How does a protein grip a surface that mixes oil with charge? This site on a polysaccharide deacetylase from Bacteroidota sets leucine and aromatic side chains beside acidic and basic ones, so a binder has to cover greasy surface without stranding polar groups away from water.

The target sequence, possibly one domain of the protein: MERNILLTFDLEEFDLPLEFGCPISEEDQIKVTDNGLQRLSGLLLKYNIPATFFTTAFYANKNKKLIISLSENHEIASHSKSHSGFTETDLSGSKSELEKITGKEVYGFRMPRFRKIDKSIIKAAGYRYDSSINPTFIPGRYNNLFSRRKLYHDSKSRLIEIPLSVSPVIRFPLFWLSFKNIPLPLYIYMCKMAIRKDSYLHLYFHPWEFADLDHFKIPYYIKNPSGNAFSERFEILIAELRKTGEFSTISGFLGITVSP

The starting binder, a nanobody: QVQLQESGGGLVQTGGSLRLSCKASGRTFILLAVAWSRQAPGKQREFVASIDFSDGTTYYSGSVKGRFTVSRDNAKETVYLQMNDLKPEDSAVYYCAAVVAADDLTDLSEYQYWGRGTQVTVSS

A model of the two together, with the target as the first chain:
């Protein structure tokens, strides 16, 4: 049975301190993500792992050469114009900006902070897939416990929805906060259960998690581990996951890239 | 990523029936739809029927509507084309095709994966 691992990253300016009332300049927001992305991209290259980067147009415009280079081995998808704000015109605008930078079509979208929007609007902006649903209950964030857990086509818009993976029975979240805060052997065990059940595994993280975050006044459960410690933990994860399946971009997995 | 194989073609008398099968293998769960098309010698390939996997909606060309039925068996990963009241003009090589994303499920140019085809011959 063919099994695939879809590593995805929300490549965005590091504006998280603002959510906790802590100032951070736009320059520092970019620099933190740059530092994290440098570590992450080196690790992905070391293991020859293709991934999908849901990228804000704001970050991409500040780092055009880097995004062009990243697009050679990875899928660049849209994370809207900026991480902190959203208007509906940002869907088509960010798609267009990213395509201009890379010279490649942008197929996918992930909504910042997983804010809800009508899938028909995403489809109308020209996207082929959406990945804005974590199909579980997160107290204080969202309750999608009854949303479809596996890839599906939205019956109204026909937009491909590819939700994040959760554990098969209890729908335990396998997102970035769980990775940081539960014992790694347990996290990996649940990932292996999910890939066996679903034939694919869809995980998401942030490049800025690979940067040193200790000096920011943000909650411990968000910033620990970070930097080198996060990279080491992540390397153990990918080493174990590659025993269970092949890594691929979302668009490659879906077979929606331009045919030769 | 996805492979399609047709079966069930053959020779049948006018007014008869055939059931074609399209077996899909590989990453079939990514598919939005399957269509049946046909091509007679010297003619262009034409749309016959399709089924939308997202909601079960079916589409038919005017020439086959009311006589042909497309259906899906998810457990066997197979799409069927039941052809009733066959006419000599239905004689053709029938192809199944599949697509991951499309706006118009009757537009064969949107379909990505194609089978090898199965011959249907309707004798008078």
């Amino acid at each position: 049975m063919e099994r695939n691992i879809l590593l995805t990253f929300d490549l965005e300016e590091f504006d998280l301190p603002l959510e906790f009332g802590c100032p951070i300049s736009e320059e520092d927001q970019i620099k933190v993500t740059d530092n994290g992305l440098q570590r992450l991209s080196g690790l992905l290259l070391k293991y020859n792992i293709p991934a999908t980067f849901f990228t804000t147009a704001f970050y991409a415009n500040k780092n055009k050469k880097l995004i062009i280079s990243l697009s050679e081995n990875h899928e660049i998808a849209s994370h809207s114009k900026s991480h902190s704000g959203f208007t509906e015109t940002d869907l088509s605008g960010s798609k267009s900006e990213l395509e201009k930078i890379t010279g490649k079509e942008v197929y996918g979208f992930r909504m910042p902070r997983f804010r809800k929007i009508d899938k028909s609007i995403i489809k109308a902006a020209g996207y082929r897939y959406d990945s804005s649903i974590n199909p579980t209950f997160i107290p204080g964030r969202y309750n999608n416990l009854f949303s479809r857990r596996k890839l599906y086509h939205d019956s109204k818009s026909r937009l491909i929805e590819i939700p994040l993976s959760v554990s098969p029975v209890i729908r335990f979240p396998l997102f970035w906060l769980s990775f940081k805060n539960i014992p790694l052997p347990l996290y990996i065990y649940m990932c292996k259960m999910a890939i066996r059940k679903d034939s694919y595994l869809h995980l998401y993280f942030h490049p800025w998690e690979f940067a040193d975050l200790d000096h920011f006044k943000i909650p411990y459960y968000i910033k620990n581990p970070s930097g080198n410690a996060f990279s080491e933990r992540f390397e153990i994860l990918i080493a174990e996951l590659r025993k269970t399946g092949e890594f691929s971009t979302i668009s490659g997995f879906l077979g929606i890239t331009v045919s030769p | 990523q996805v492979q399609l194989q047709e079966s069930g073609g053959g020779l049948v008398q006018t007014g008869g029936s055939l059931r074609l099968s399209c077996k899909a293998s590989g990453r079939t769960f990514i598919l939005l739809a399957v269509a049946w098309s046909r091509q007679a010698p010297g003619k262009q390939r034409e749309f016959v029927a399709s089924i939308d996997f997202s909601d079960g909606t079916t589409y038919y060309s005017g020439s086959v509507k009311g006589r042909f039925t497309v259906s899906r068996d998810n457990a066997k990963e197979t799409v069927y084309l039941q052809m009733n009241d066959l006419k000599p003009e239905d004689s053709a090589v029938y192809y199944c095709a599949a697509v991951v994303a499309a706006d118009d499920l009757t537009d064969l140019s949107e379909y990505q994966y194609w089978g090898r085809g199965t011959q249907v011959t309707v004798s008078s």

Residues are numbered sequentially along each chain, not by an antibody scheme, and CDR1 to CDR3 are the nanobody's binding loops. Every structure and every change in binding here is a computed prediction, unconfirmed by measurement.

The first step mutates the binder's Ile30 to Asn in CDR1, and the modelled interface deteriorates sharply. Isoleucine rests against the target's Leu254 while its backbone hydrogen bonds to His153. The variant has no reliable placement, but a polar amide is plausibly a poor partner for leucine. The starting design stays.

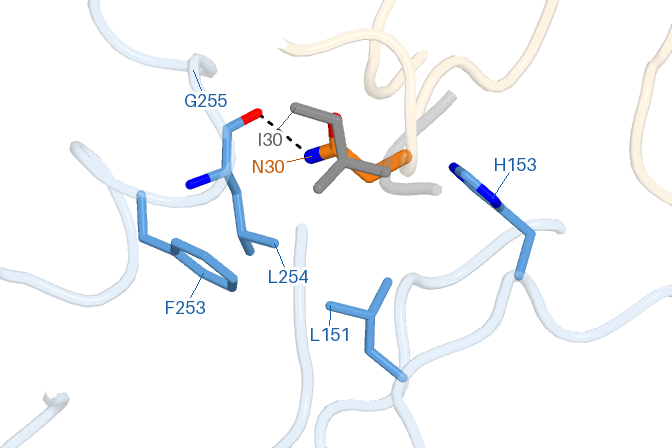
Ile30 to Asn near the target's His153 and Leu254, with the old side chain gray, the new one orange and target residues blue. Dashes in these pictures mark polar contacts in a single prediction; the discussion ignores those that don't recur across predictions.

With Ser54 to Gly in CDR2, the modelled interface deteriorates. Serine lies against the target's His153. Glycine removes that side chain and loosens the backbone, and either could matter, although the variant's position is too uncertain to tell. Serine remains.

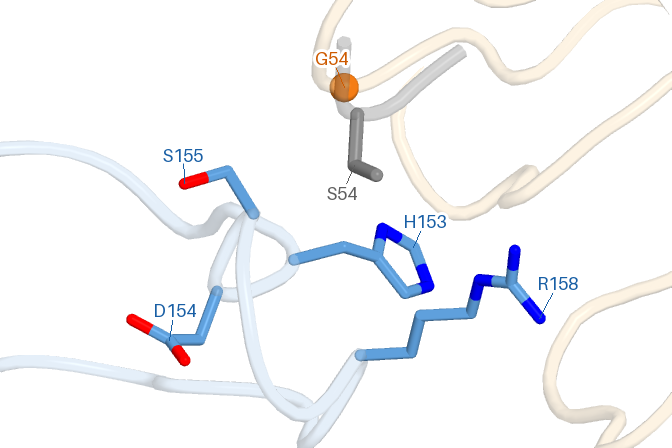
Ser54 to Gly beside the target's His153, Asp154, Ser155 and Arg158.

Back in CDR1, Ile30 to Val improves the modelled interface. Valine, one carbon smaller, keeps both the contact with the target's Leu254 and the backbone bond to His153. In CDR3, the binder's Gln112 and Tyr113 now reach the target's Val258, suggesting that a smaller hydrophobic residue lets the nanobody settle differently. This becomes the best design so far.

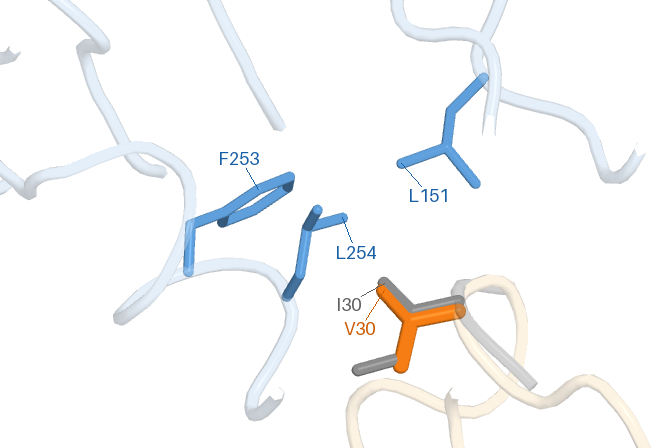
Ile30 to Val among the target's Leu151, Phe253 and Leu254.

The next step takes Arg27 to Glu in CDR1, and the modelled interface deteriorates badly. Arginine forms a salt bridge with the target's Glu2, hydrogen bonds to Asn4 and the backbone of Phe253, and leans on Phe253. No dependable arrangement emerges for the variant, but glutamate cannot donate those hydrogen bonds and would probably repel Glu2. Arginine is kept.

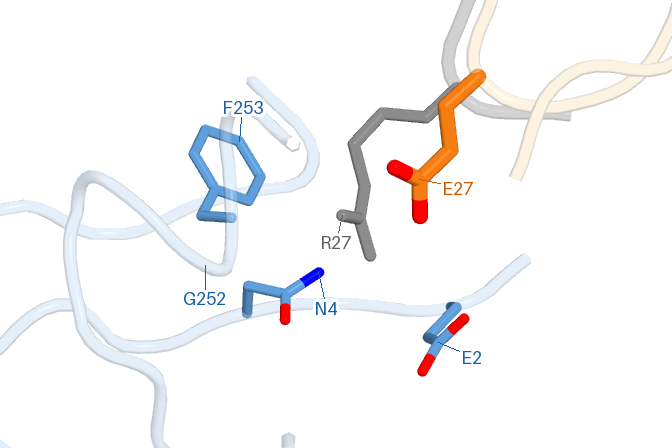
Arg27 to Glu near the target's Glu2, Asn4 and Phe253.

Changing Tyr59 to Phe in CDR2 leaves the modelled interface about level. Without the hydroxyl, a hydrogen bond to the target's Arg158 gives way to a glancing contact. That bond seems to contribute little, perhaps because the binder's Asp52 also pairs with Arg158. With nothing gained, tyrosine stays.

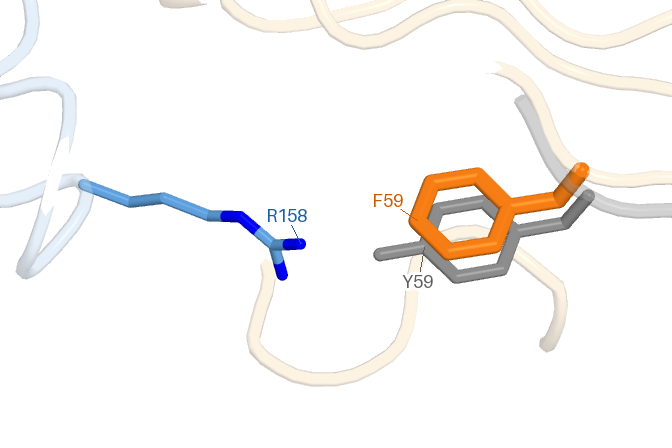
Tyr59 to Phe beside the target's Arg158.

After Tyr111 to Phe in CDR3, the modelled interface is essentially unchanged. Tyrosine only grazes the target's Pro260 and phenylalanine makes no lasting contact, so the hydroxyl apparently has little to do here. The mutation is not carried forward.

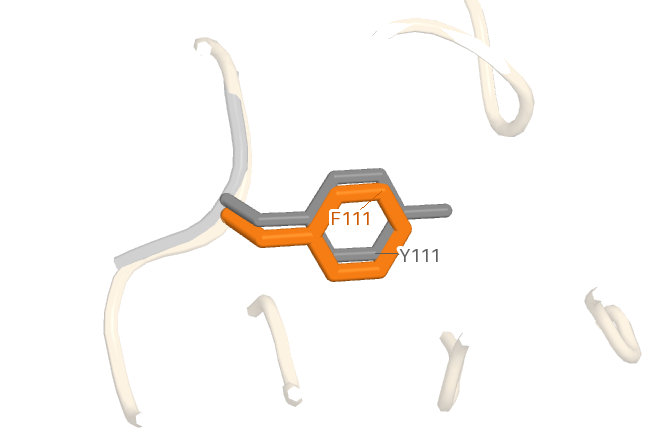
Tyr111 to Phe, with no target residue near enough to draw.

Next door, Glu110 to Leu makes the modelled interface deteriorate. Glutamate merely brushes the target's Pro260, and leucine finds no steady partner, yet the binder's Gln112 and Tyr113 lose their packing against the target's Val258. The cost may be indirect, through a change in how CDR3 lies. Glutamate stays.

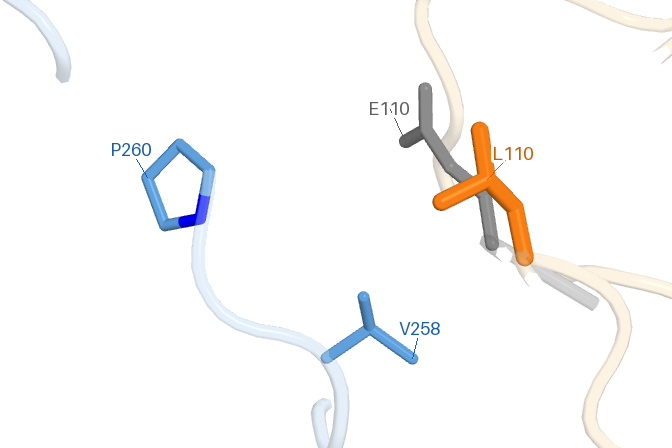
Glu110 to Leu near the target's Val258 and Pro260.

Trimming Leu31 to Ala in CDR1 brings a steep deterioration in the modelled interface. Both residues only skim the target's His153, but their neighbours rearrange. The binder's Arg27 loses its hydrogen bond to the target's Asn4, and both Arg27 and Phe29 stop packing against the target's Phe253. New contacts with the target's Glu2 and Leu151 do not compensate. Leucine, which is retained, may support the shape of the loop.

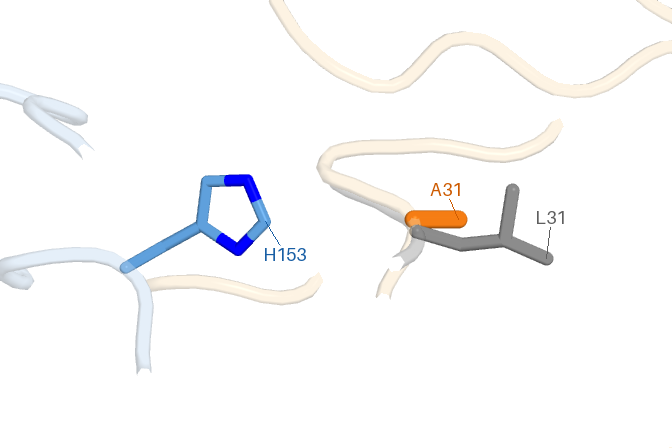
Leu31 to Ala beside the target's His153.

When the mutation is Val30 to Trp, the modelled interface deteriorates severely. Valine fits against the target's Leu254, with its backbone bonded to His153, whereas the tryptophan variant cannot be placed with confidence. Its double ring is probably too bulky for this spot, and valine remains.

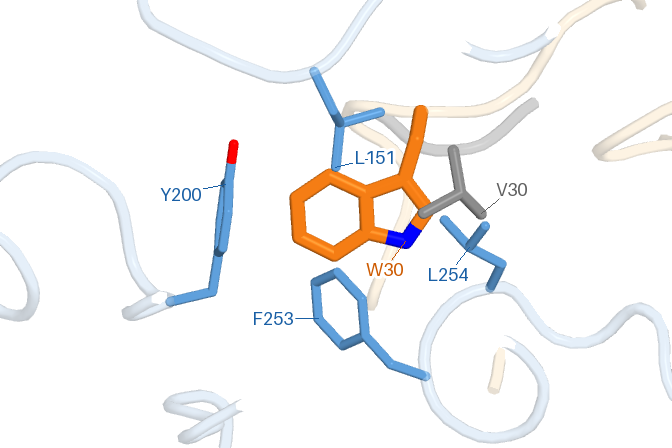
Val30 to Trp among the target's Leu151, Tyr200, Phe253 and Leu254.

Leu32 to Tyr, also in CDR1, causes the modelled interface to deteriorate greatly. Tyrosine touches the target's His153 and Arg158 just as leucine does, and the binder's Ser54 and Asp55 even gain contact with the target's Ser155. The contacts do not explain this result. Leucine is kept.

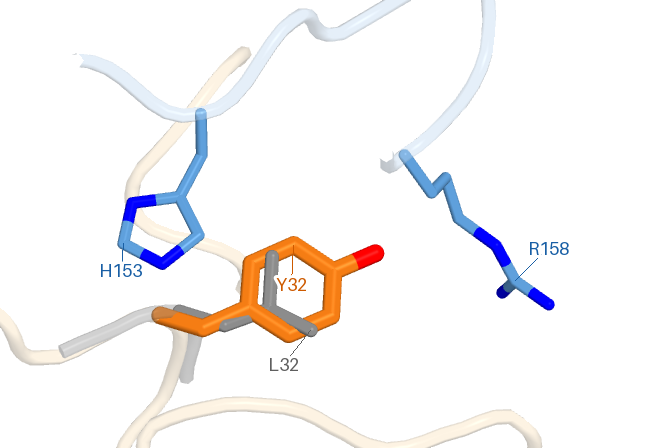
Leu32 to Tyr with the target's His153 and Arg158.

In CDR3, the step from Leu105 to Phe sees the modelled interface deteriorate sharply. Either side chain lies against the target's Arg158, but with phenylalanine the backbone of the binder's Asp103 loses its hydrogen bond to that arginine. The binder also loses the Arg27 bond to Asn4 and the Gln112 packing against Val258. The rigid ring may nudge the whole nanobody out of position, and the mutation is dropped.

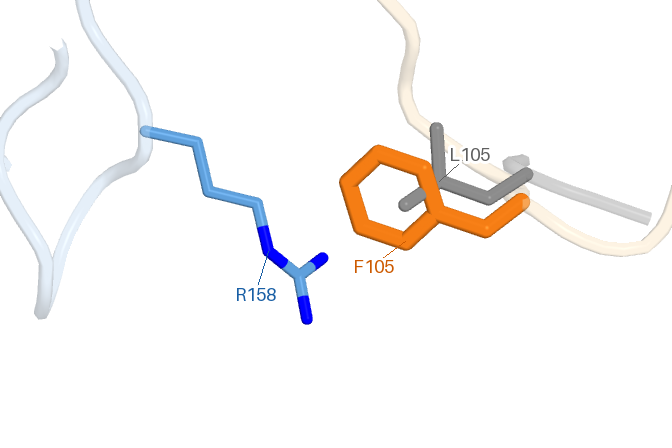
Leu105 to Phe against the target's Arg158.

Mutating Phe29 to Asp in CDR1 improves the modelled interface. The ring's packing against the target's Phe253 is replaced by light contacts with Met1, Leu151, Asp198, Ser199 and Tyr200. Meanwhile the binder's Arg27 trades its hydrogen bond to the backbone of Phe253 for bonds to the backbones of Glu2 and Ser199, and settles against Met1. The benefit may come from this repositioned arginine more than from aspartate's own contacts. Asp29 joins Val30 in the best design so far.

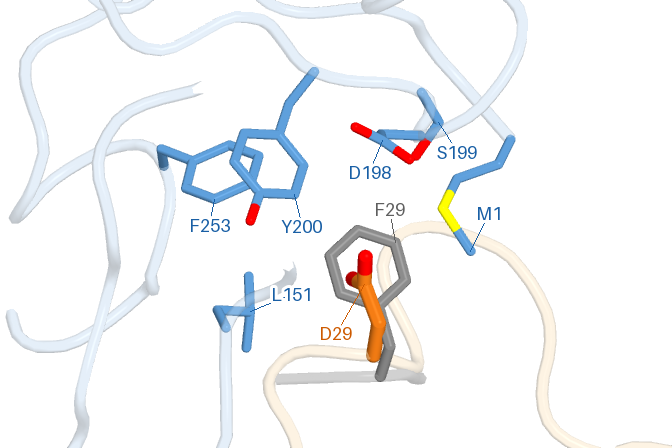
Phe29 to Asp near the target's Met1, Ser199, Tyr200 and Phe253.

Val30 to Ile restores the starting residue, and the modelled interface deteriorates markedly. Valine at this stage contacts the target's Leu254, and isoleucine adds Leu151 and a backbone bond to His153. However, the binder's Arg27 loses its contact with Met1 and hydrogen bonds to Asn4 and Ser199 on the target. The extra carbon seems to buy local contact at the arginine's expense. Valine stays, having come out ahead with either Phe or Asp at position 29.

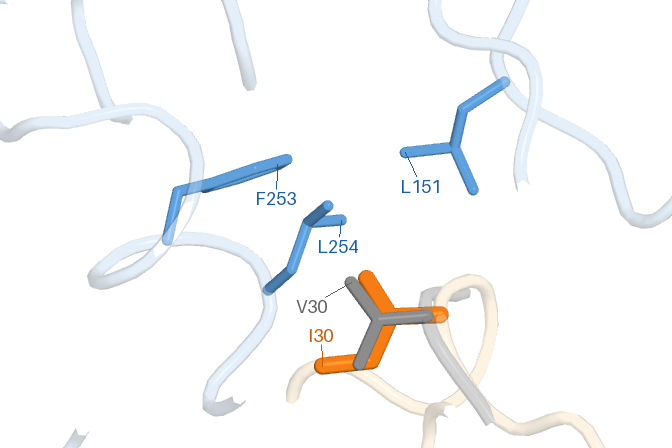
Val30 to Ile among the target's Leu151, Phe253 and Leu254.

With Leu31 to Asp, the modelled interface deteriorates heavily. Leucine has only a faint contact with the target's His153, and the variant finds no convincing placement. Together with the alanine result, this suggests that CDR1 needs hydrophobic bulk here for its own structure. Leucine remains.

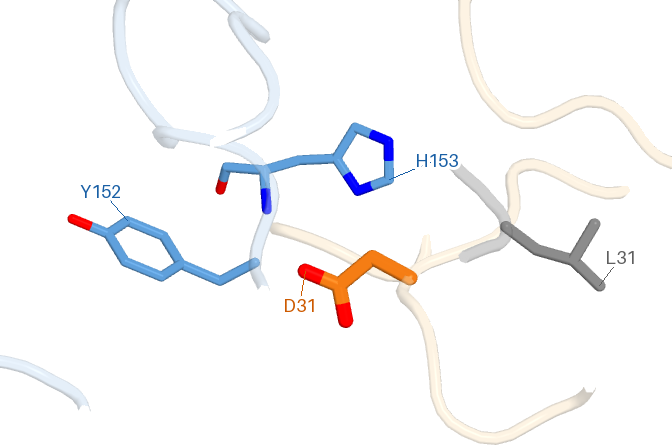
Leu31 to Asp, laid onto the earlier design's pose, near the target's Tyr152 and His153.

Taking Ala101 to Asp in CDR3 improves the modelled interface. Alanine scarcely reaches the target's Arg128, while aspartate lies against it and forms salt bridges with both Arg128 and Lys123. A carboxylate within reach of these positive side chains is the likely source of the gain. Asp101 is added to the best design so far.

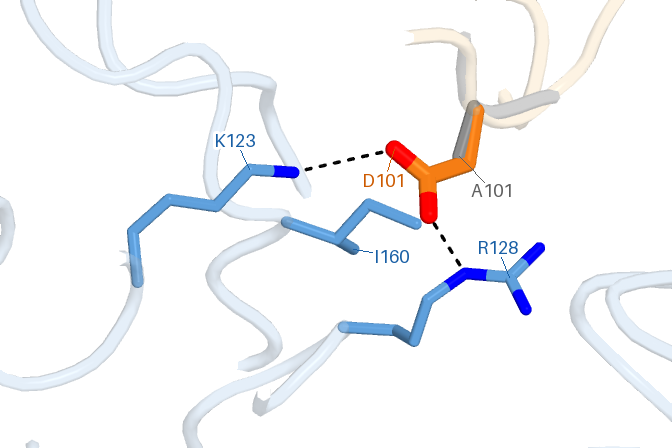
Ala101 to Asp with the target's Lys123, Arg128 and Ile160.

Lengthen Asp52 to Glu in CDR2, and the modelled interface holds about steady. Both acids form a salt bridge with the target's Arg158, while the binder's Ser54 shifts from the target's His153 to Ser155. The pairing appears to tolerate either length, and aspartate stays.

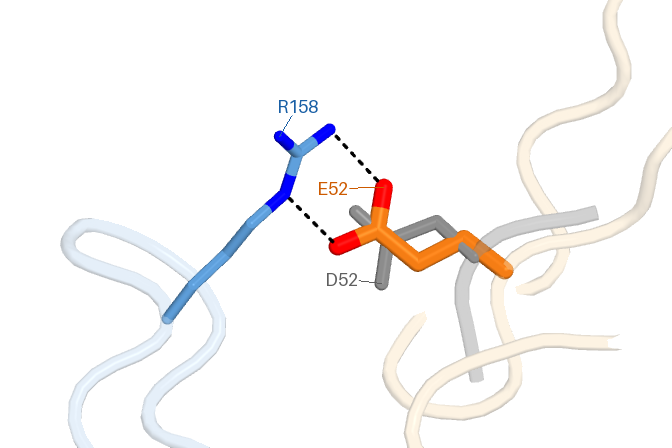
Asp52 to Glu beside the target's Arg158.

The best design overall carries Phe29 to Asp, Ile30 to Val and Ala101 to Asp. Its modelled interface is much improved over the start and is predicted with confidence.

Its sequence: QVQLQESGGGLVQTGGSLRLSCKASGRTDVLLAVAWSRQAPGKQREFVASIDFSDGTTYYSGSVKGRFTVSRDNAKETVYLQMNDLKPEDSAVYYCAAVVDADDLTDLSEYQYWGRGTQVTVSS

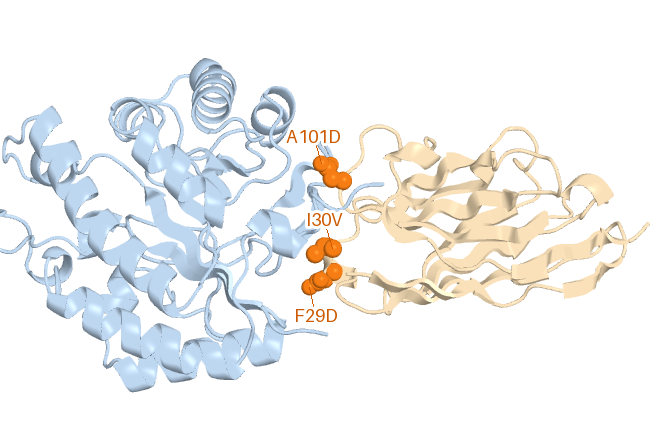
The final complex, with the target pale blue, the binder pale orange and the side chains that differ from the start as orange spheres.

The predictions favor a binder that meets this target's basic residues with acids: Asp101 for the target's Lys123 and Arg128, and Asp or Glu at position 52 for Arg158. Around that arginine they favor leucine at binder positions 32 and 105, where the aromatic replacements fare much worse. The target's His153 is held by the binder's Leu32, Ser54 and the backbone of Val100, while Gln112 and Tyr113 cover the target's tail at Val258. The hydroxyls of the binder's Tyr59 and Tyr111 look dispensable.

In CDR1, the predictions favor Arg27 with its hydrogen bonds to the target's Glu2, Asn4 and Ser199, Asp over Phe at position 29, and a compact, hydrophobic Val30 against the target's Leu254. They argue against reversing the charge at 27, placing a polar or larger residue at 30, or putting glycine at 54. They also warn against treating lightly contacting positions as free to change, since the binder's Leu31 and Glu110 hardly touch the target yet appear to keep their neighbours in place.